Nanobody mutations against an alligator Myb/SANT-like protein

The target is a Myb/SANT-like DNA-binding domain-containing protein from Alligator mississippiensis, or possibly one domain of it. Its binding site is mostly helical, with an adjoining stretch of loop.

Target sequence: MSQKAKASSMELTPQEDDTFDACGHNWTQEELEDLINFWSEERIIDRLESRRNKPVYVEIAKGMQVRGHNRDWTQVYCKIKSLRSAFYRAKDANSF

Starting nanobody, 112 residues: EVQLVESGGGLVQAGGSLRLSCVASGINIRNNFNAWYRQPPGNERDWVATIFLGIIDYADSVKGRFTVSRDNAKNTLYLQMNSLEPEDTATYYCWDYIFQIWGQGTLVTVSS

The two are predicted to dock like this:
Amino acid sequence: MSQKAKASSMELTPQEDDTFDACGHNWTQEELEDLINFWSEERIIDRLESRRNKPVYVEIAKGMQVRGHNRDWTQVYCKIKSLRSAFYRAKDANSF
Amino acid sequence: EVQLVESGGGLVQAGGSLRLSCVASGINIRNNFNAWYRQPPGNERDWVATIFLGIIDYADSVKGRFTVSRDNAKNTLYLQMNSLEPEDTATYYCWDYIFQIWGQGTLVTVSS
């Protein structure tokens, strides 16, 4: 069983960003590692940049579910978007 | 017991080159979200470069002189530093997004 990081209940107030809720909370380190491994496959990474790429997110989510993670395609989509955003914010050195 | 260990720092003359290594243990660094930062003496930590899924972004001050790469067989992230300037003098740190950890740092001193 992966380590369970408790999601901060304070982040889920009614006024918070609804896109955060769409990702699902408590992504474990094991889940993130598996997500990145699926994302990194050559057959996946190029297809994510194409038009009408929903089937690619569904495929990733199916792989996640086979590995025992309870993540659907909308949560996968949202988390991938979140990771891309974090990549461009890394230049803010004091944010870590 | 996830760890990042930097090495390869040292004293080098301006115009010279160094390659820094960041060896990961307890995690697989392949395709991972990693970065290099540096802290000049007496100054705040500055971002140097970020790598994720083969996409690399560099600070303007190092673009064209520094190159990030990964060796998956050795579970190691590299920073190749060319055309070094005294202003590049700093302790260099690697960082991992998934575990939110830093290495201990490796000192680079560039003399004029």
């Amino acid at each position: 069983m992966s380590q369970k990081a408790k999601a901060s209940s304070m982040e889920l107030t009614p006024q918070e960003d609804d896109t955060f809720d769409a990702c699902g909370h408590n992504w474990t380190q094991e889940e993130l590692e598996d997500l990145i491994n699926f994302w990194s496959e050559e057959r996946i990474i190029d297809r994510l940049e194409s038009r009408r790429n929903k089937p690619v997110y569904v495929e990733i989510a199916k792989g996640m579910q086979v590995r025992g993670h309870n993540r659907d395609w909308t949560q996968v989509y949202c988390k991938i978007k979140s990771l891309r955003s974090a990549f461009y914010r890394a230049k803010d050195a004091n944010s870590f | 017991e996830v760890q990042l260990v930097e090495s390869g720092g040292g004293l080098v003359q301006a115009g010279g080159s160094l390659r820094l290594s960041c060896v990961a243990s307890g995690i697989n660094i392949r395709n991972n979200f990693n970065a290099w930062y540096r802290q000049p003496p007496g100054n705040e930590r500055d971002w140097v470069a970020t790598i994720f899924l083969g996409i690399i972004d560099y600070a303007d001050s190092v673009k064209g002189r520094f190159t990030v790469s990964r060796d998956n067989a050795k579970n190691t992230l590299y920073l190749q530093m060319n055309s070094l300037e005294p202003e590049d003098t700093a302790t260099y740190y690697c960082w991992d997004y998934i575990f939110q950890i830093w290495g201990q740092g490796t000192l680079v001193t560039v003399s004029s």

All structures and outcomes here come from computation, and none from measurement. Numbering is sequential along each chain, without an antibody scheme.

At the start, the binder's CDR2 lies against target Ile36, Trp39, Ser40, Leu83 and Phe87, with CDR1 alongside. CDR3 spans target residues from Gln29 to Phe96, and the framework meets the region around target Ala90. Each design is made from the template, the best design so far, and compared with it.

Design 1. Bottom line on L53H: poorer predicted binding. In CDR2, Leu53 rests against target Trp39 and Ser40. Histidine keeps both contacts, reaches target Ile45 and hydrogen bonds to Ser40, but binder Asn31 loses its own bond to that serine. The exchange may be a poor one, and leucine stays.

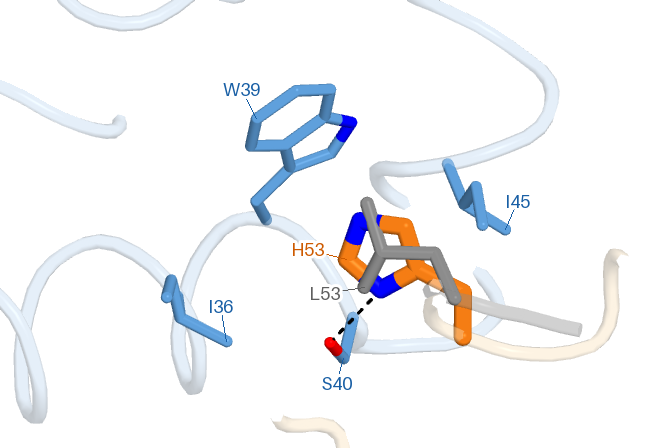
L53H, with the old side chain gray, the new one orange, and target Ile36, Trp39, Ser40 and Ile45 blue. Dashes in these pictures mark polar contacts in a single prediction; only those that persist from model to model count as bonds in the text.

Design 2. Predicted binding verdict, N32F+I55R in the binder: greatly worsened. In the template, CDR1 Asn32 grazes target Ile36 and CDR2 Ile55 leans on target Phe87. The mutant cannot be placed reliably, so neither mutation can be singled out. Both are dropped.

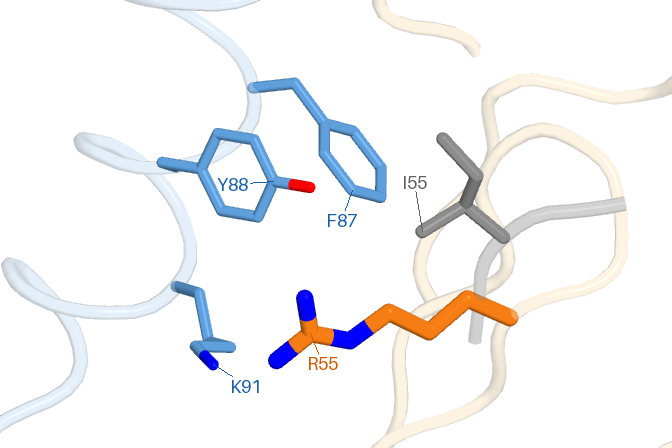
I55R beside target Phe87, Tyr88 and Lys91.

Design 3. F52L+W95F vs. the template: predicted to be much weaker. Binder Phe52 sits among target Ile36, Trp39, Leu83 and Phe87, while CDR3 Trp95 meets target Phe96. Shrinking both may remove too much hydrophobic contact, though there is no dependable pose to inspect. The template stands.

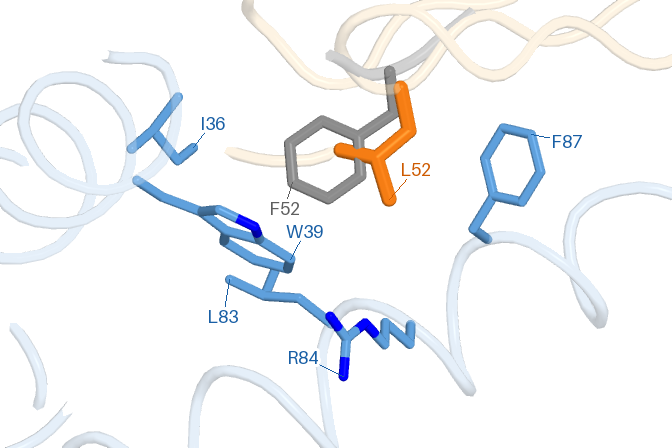
F52L, overlaid on the earlier pose, with target Ile36, Trp39, Leu83 and Phe87.

Design 4. Here's what F33M+D57S does to this binder: it leaves predicted affinity about the same. In CDR1, methionine keeps the contacts of Phe33 with target Ala86 and Phe87 and adds Leu83. In CDR2, serine settles against target Phe87, which Asp57 only brushed. The extra contact brings no clear gain, and the pair is not adopted.

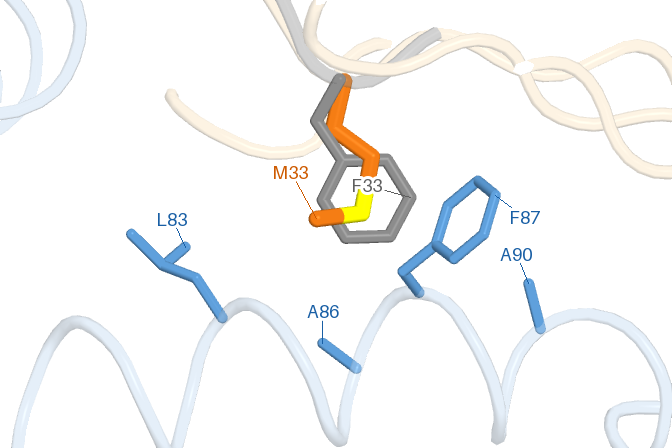
F33M among target Leu83, Ala86, Phe87 and Ala90.

Design 5. Bottom line on G54R: improved predicted binding. CDR2 Gly54 has no consistent contact, whereas arginine lies along target Ile45 and forms a salt bridge with target Asp46. Its long aliphatic stem and positive tip seem well matched to a hydrophobic residue beside an acidic one. This becomes the template.

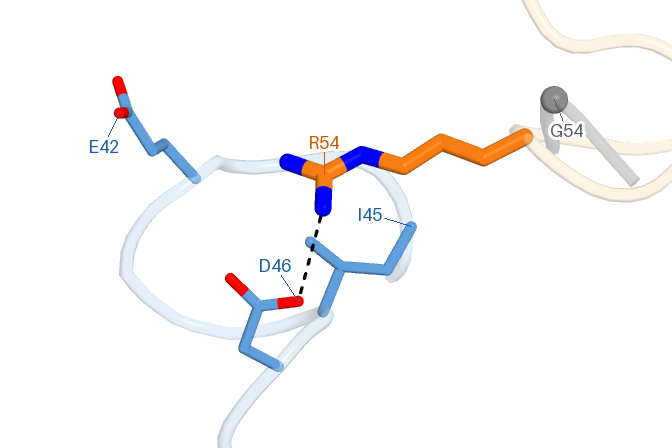
G54R near target Glu42, Ile45 and Asp46.

Design 6. Predicted binding verdict, F52V in the binder: sharply worsened. The CDR2 ring that touched target Ile36, Trp39, Leu83 and Phe87 is gone, and no trustworthy pose emerges. Short, branched valine probably cannot reach far enough into this hydrophobic patch. Phenylalanine stays.

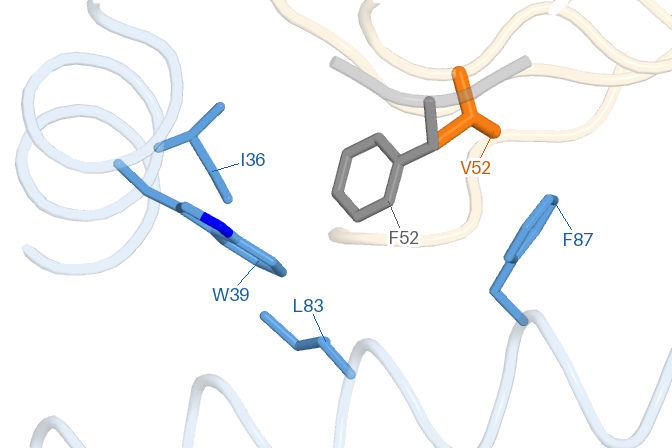
F52V with target Ile36, Trp39, Leu83 and Phe87.

Design 7. F52Y+F99L vs. the template: far weaker in the prediction. Binder Tyr52 retains only target Phe87 from that patch, while CDR3 Leu99 touches target Gln29 as phenylalanine did. Binder Phe33 swaps target Ala86 and Phe87 for Trp39, and binder Arg54 leaves target Ile45. A hydroxyl in nonpolar surroundings could be responsible, but its effect is not isolated. Neither mutation is kept.

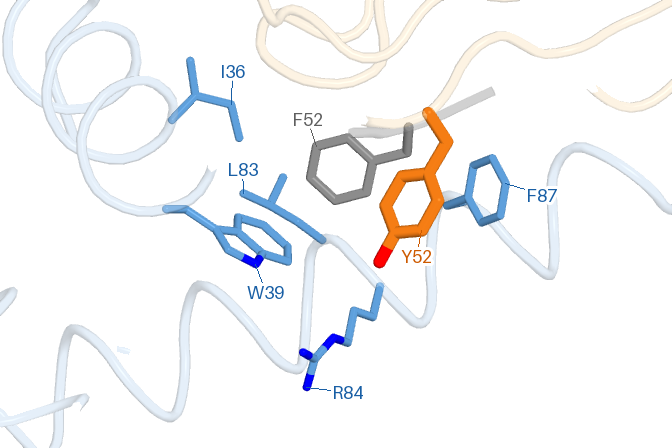
F52Y with target Ile36, Trp39, Leu83, Arg84 and Phe87.

Design 8. Here's what I98N+Q100N does to this binder: it lowers predicted affinity substantially. CDR3 Ile98 fits against target Gln29, Leu32, Glu33 and Ile36, whereas asparagine only skims Leu32, Ile36 and Leu83. Binder position 100 makes no lasting contact either way, so lost nonpolar packing at 98 is the likelier cause. The pair is discarded.

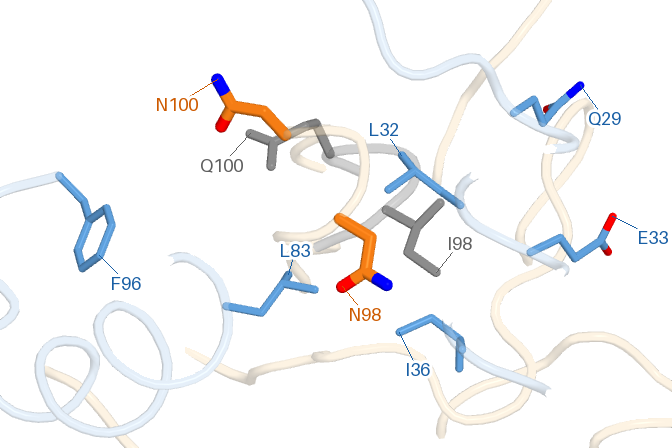
I98N+Q100N with target Gln29, Leu32, Glu33, Ile36, Leu83 and Phe96.

Design 9. Bottom line on L53F: much poorer predicted binding. Phenylalanine touches target Trp39, Ser40 and Ile45, just as leucine does in this template. Its CDR2 neighbors suffer, however: Phe52 loses target Leu83 and Arg54 loses target Ile45. The larger ring may crowd the loop, and leucine is retained.

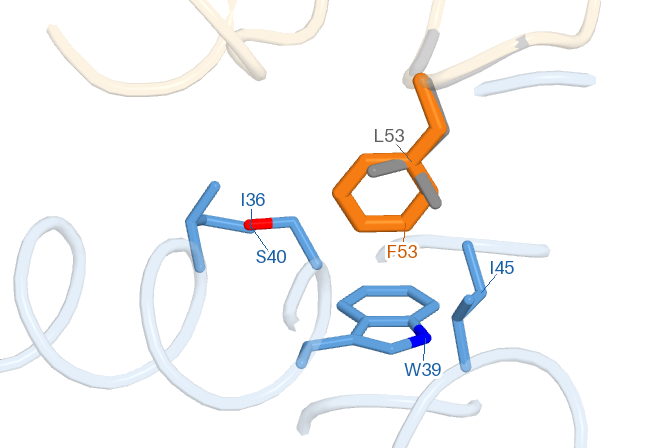
L53F, with the old binder overlaid on the new pose, near target Trp39, Ser40 and Ile45.

Design 10. Predicted binding verdict, L53E+R54Y in the binder: severely worsened. The pair puts a negative charge where leucine met target Trp39, Ser40 and Ile45, and removes the arginine that paired with target Asp46. Either change could hurt, and the modelled complex is too uncertain to say more. The template is unchanged.

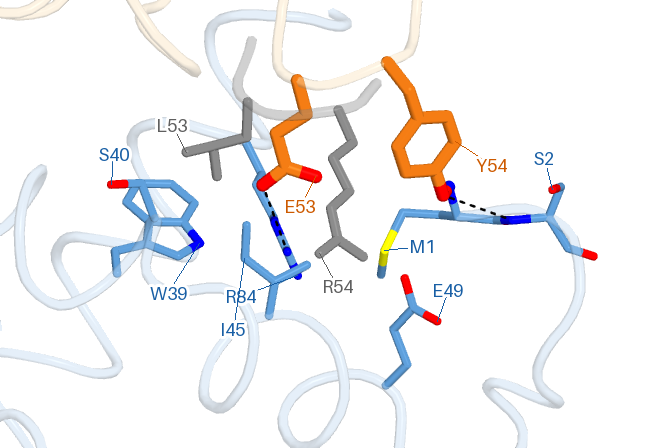
L53E+R54Y with target Trp39, Ser40, Ile45, Glu49 and Arg84.

Design 11. F33G+W95K vs. the template: computed to be much weaker. Binder Gly33 loses target Ala86 and scarcely reaches Phe87, while binder Lys95 gives up the tryptophan's contact with target Phe96. Binder Phe52 also loses target Ile36 and Leu83. New contacts, from the binder's Gly26 backbone to target Gln29 and from binder Ile98 to target Leu83, apparently cannot replace two large hydrophobic side chains. Both mutations are dropped.

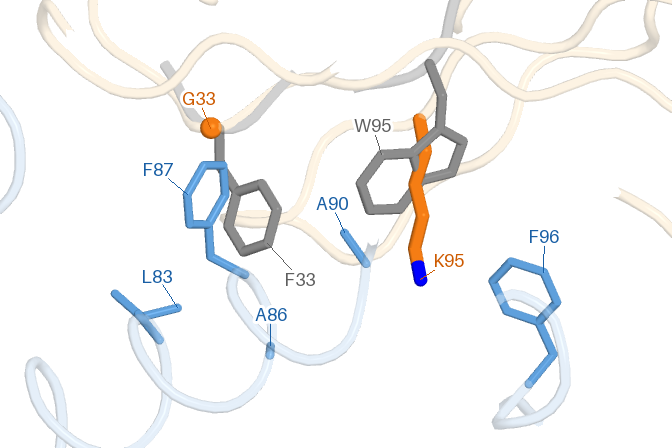
F33G+W95K with target Leu83, Ala86, Phe87, Ala90 and Phe96.

Design 12. Here's what F33M+I55K does to this binder: it raises predicted affinity. Binder Met33 again adds target Leu83 to Ala86 and Phe87. Binder Lys55 preserves the isoleucine's contact with target Phe87 and hydrogen bonds to target Tyr88. Since F33M brought no gain alongside D57S, the lysine may matter more, but neither is tested alone. Both join G54R in the template.

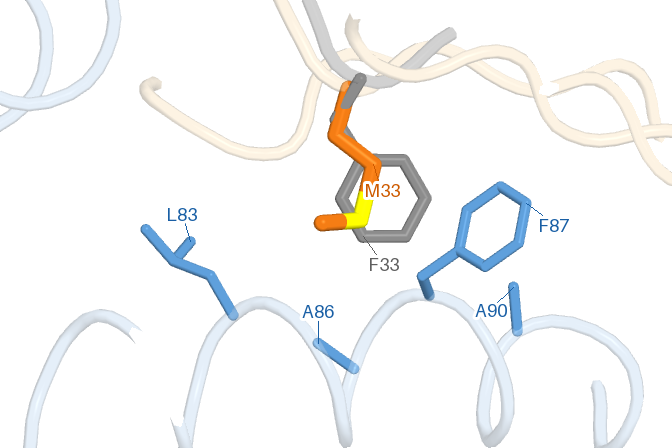
F33M beside target Leu83, Ala86, Phe87 and Ala90.

Design 13. Bottom line on I98V: predicted binding essentially unaffected. Valine holds on to target Gln29 and Leu32 while letting go of Glu33 and Ile36. A smaller nonpolar side chain appears sufficient at this CDR3 position, but the template keeps isoleucine.

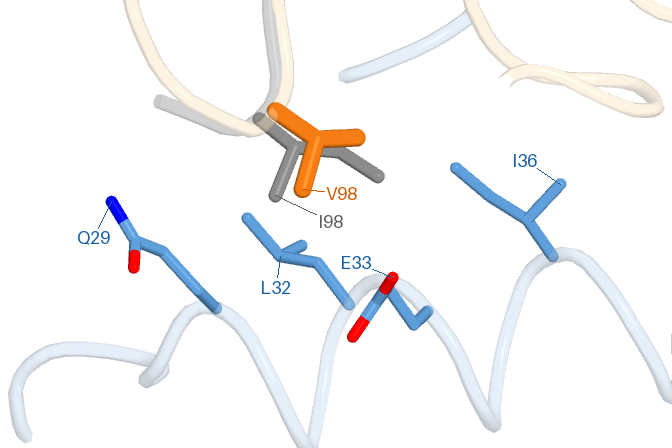
I98V against target Gln29, Leu32, Glu33 and Ile36.

Design 14. Predicted binding verdict, L53V in the binder: worsened. Here leucine contacts target Trp39 and Ser40, while valine contacts Ser40 and Ile45. Losing the tryptophan may contribute, yet histidine and phenylalanine kept it and also fared worse, which suggests that leucine's particular shape matters. It stays.

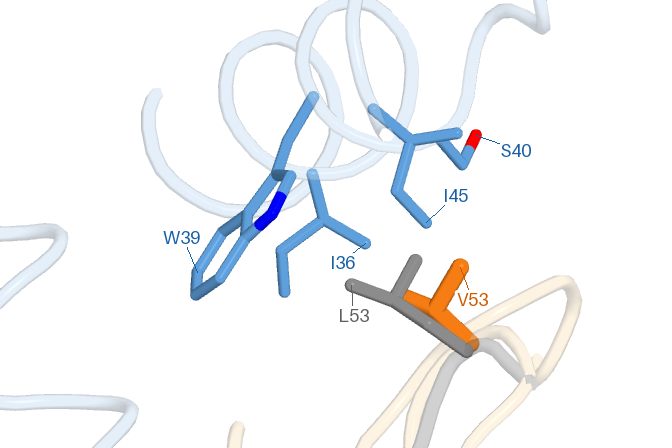
L53V near target Ile36, Trp39, Ser40 and Ile45.

Design 15. T50L+F52Y vs. the template: predicted to be far weaker. Both CDR2 positions still touch target Phe87, but Leu50 trades target Ala90 for Lys91, and Tyr52 trades target Ile36 and Leu83 for Arg84. The binder shifts, and its framework Tyr37 loses a hydrogen bond to the target Ala90 backbone, although its Asn31 gains one to target Asn37. Added bulk may push it out of place. The pair is rejected.

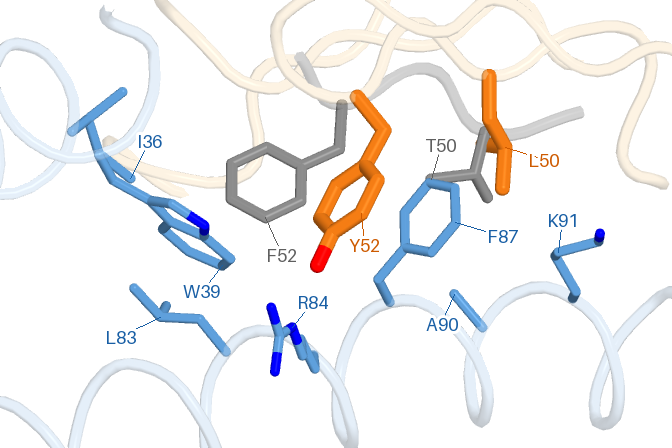
T50L+F52Y with target Trp39, Leu83, Arg84, Phe87, Ala90 and Lys91.

Design 16. Here's what N32R+F99H does to this binder: it increases expected affinity. Where CDR1 Asn32 hardly reached target Ile36, arginine lies against Glu33 and Ile36 and hydrogen bonds to Asn37. CDR3 His99 keeps the contact with target Gln29 and adds a hydrogen bond to target Glu33. Both plausibly suit the polar side of this helix, though their shares are unknown. Both enter the template.

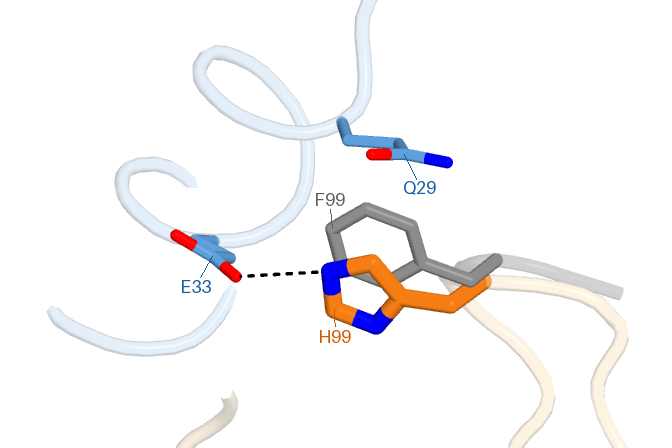
F99H beside target Gln29 and Glu33.

Design 17. Bottom line on F52L: little change in predicted binding. Leucine keeps target Trp39 and Phe87 but loses Ile36 and Leu83, and binder Tyr97 loses target Phe96. The contacts do not explain why this costs so little. The drop in design 3 may therefore have depended on W95F, or on that earlier template having fewer supporting contacts. Phenylalanine is retained.

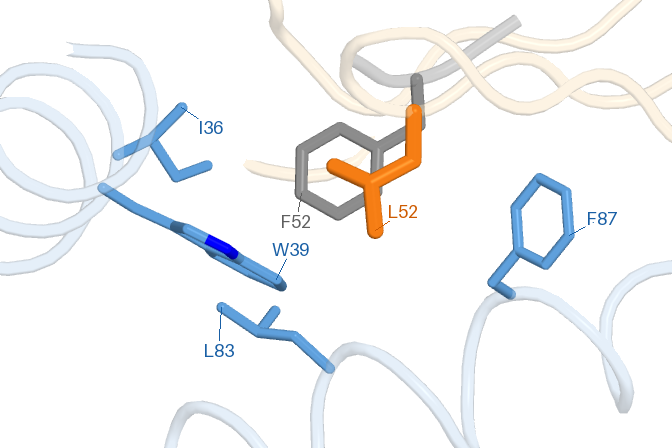
F52L among target Ile36, Trp39, Leu83 and Phe87.

Design 18. Predicted binding verdict, N31L+Y97I in the binder: greatly worsened. CDR1 Leu31 cannot make the asparagine's hydrogen bond to target Ser40 and loses steady contact. CDR3 Ile97 reaches only target Ala86, where tyrosine also spanned Leu83 and Phe96. The pose moves, and binder Met33, Phe52 and Ile98 all lose some packing. New interactions, including a salt bridge from binder Arg54 to target Glu42, seem not to compensate. Neither mutation is kept.

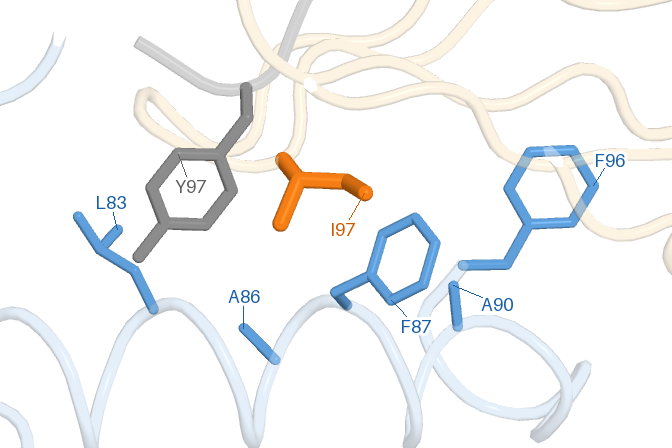
Y97I with target Leu83, Ala86, Phe87, Ala90 and Phe96.

Design 19. L53N+W95M vs. the template: much weaker by prediction. A polar side chain replaces the leucine facing target Trp39, Ser40 and Ile45, and a flexible one replaces the tryptophan against target Phe96. Lost hydrophobic packing is a reasonable guess, but there is no reliable pose to check. The template stands.

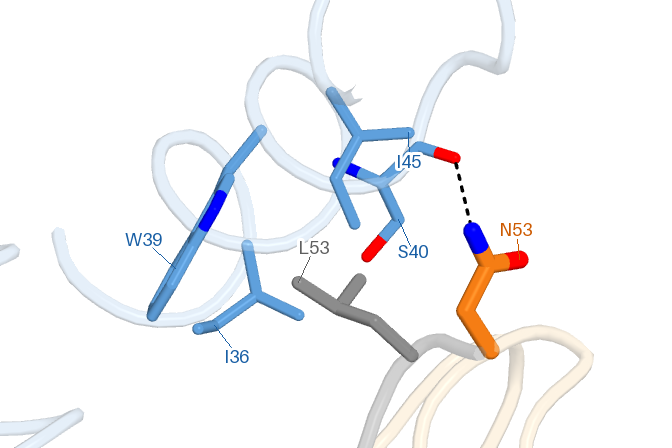
L53N near target Ile36, Trp39, Ser40 and Ile45.

The best overall is design 16, which carries N32R+F33M+G54R+I55K+F99H. It is predicted to bind far better than the start, and its interface is modelled with confidence.

Final sequence: EVQLVESGGGLVQAGGSLRLSCVASGINIRNRMNAWYRQPPGNERDWVATIFLRKIDYADSVKGRFTVSRDNAKNTLYLQMNSLEPEDTATYYCWDYIHQIWGQGTLVTVSS

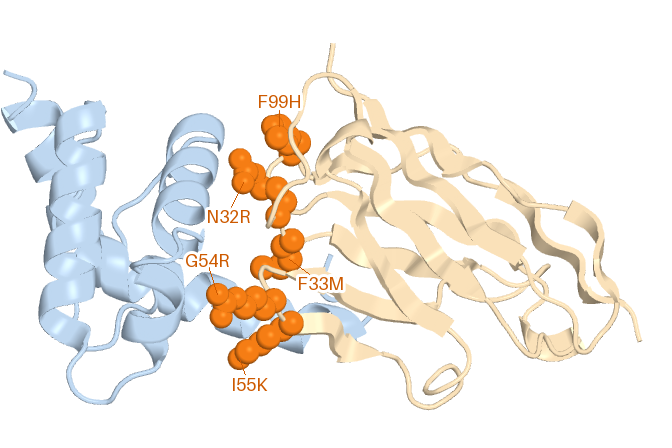
The whole final complex, target pale blue and binder pale orange, with side chains that differ from the start as orange spheres.

The predictions favor a binder that covers target Ile36, Trp39, Leu83 and Phe87 with closely fitting nonpolar side chains. In the binder, that means phenylalanine at 52 (leucine is tolerated in the final template), leucine at 53, and methionine or phenylalanine at 33. Isoleucine or valine at 98 covers target Leu32. The best design also keeps binder Trp95 and Tyr97 against target Phe96, Thr50 against target Phe87 and Ala90, and Asn31 bonded to target Ser40, although these binder positions were only changed in pairs.

Around this center, the predictions favor basic or hydrogen-bonding side chains. Binder Arg54, facing target Asp46, is the clearest case. Binder Arg32 and His99 help as a pair near target Glu33 and Asn37. Binder Lys55 helps together with Met33, though its bond to target Tyr88 is not seen in the final model. The predictions disfavor valine at binder position 52, both pairs containing tyrosine there, every tested replacement of Leu53, and the pairs that remove Trp95 or make position 98 polar.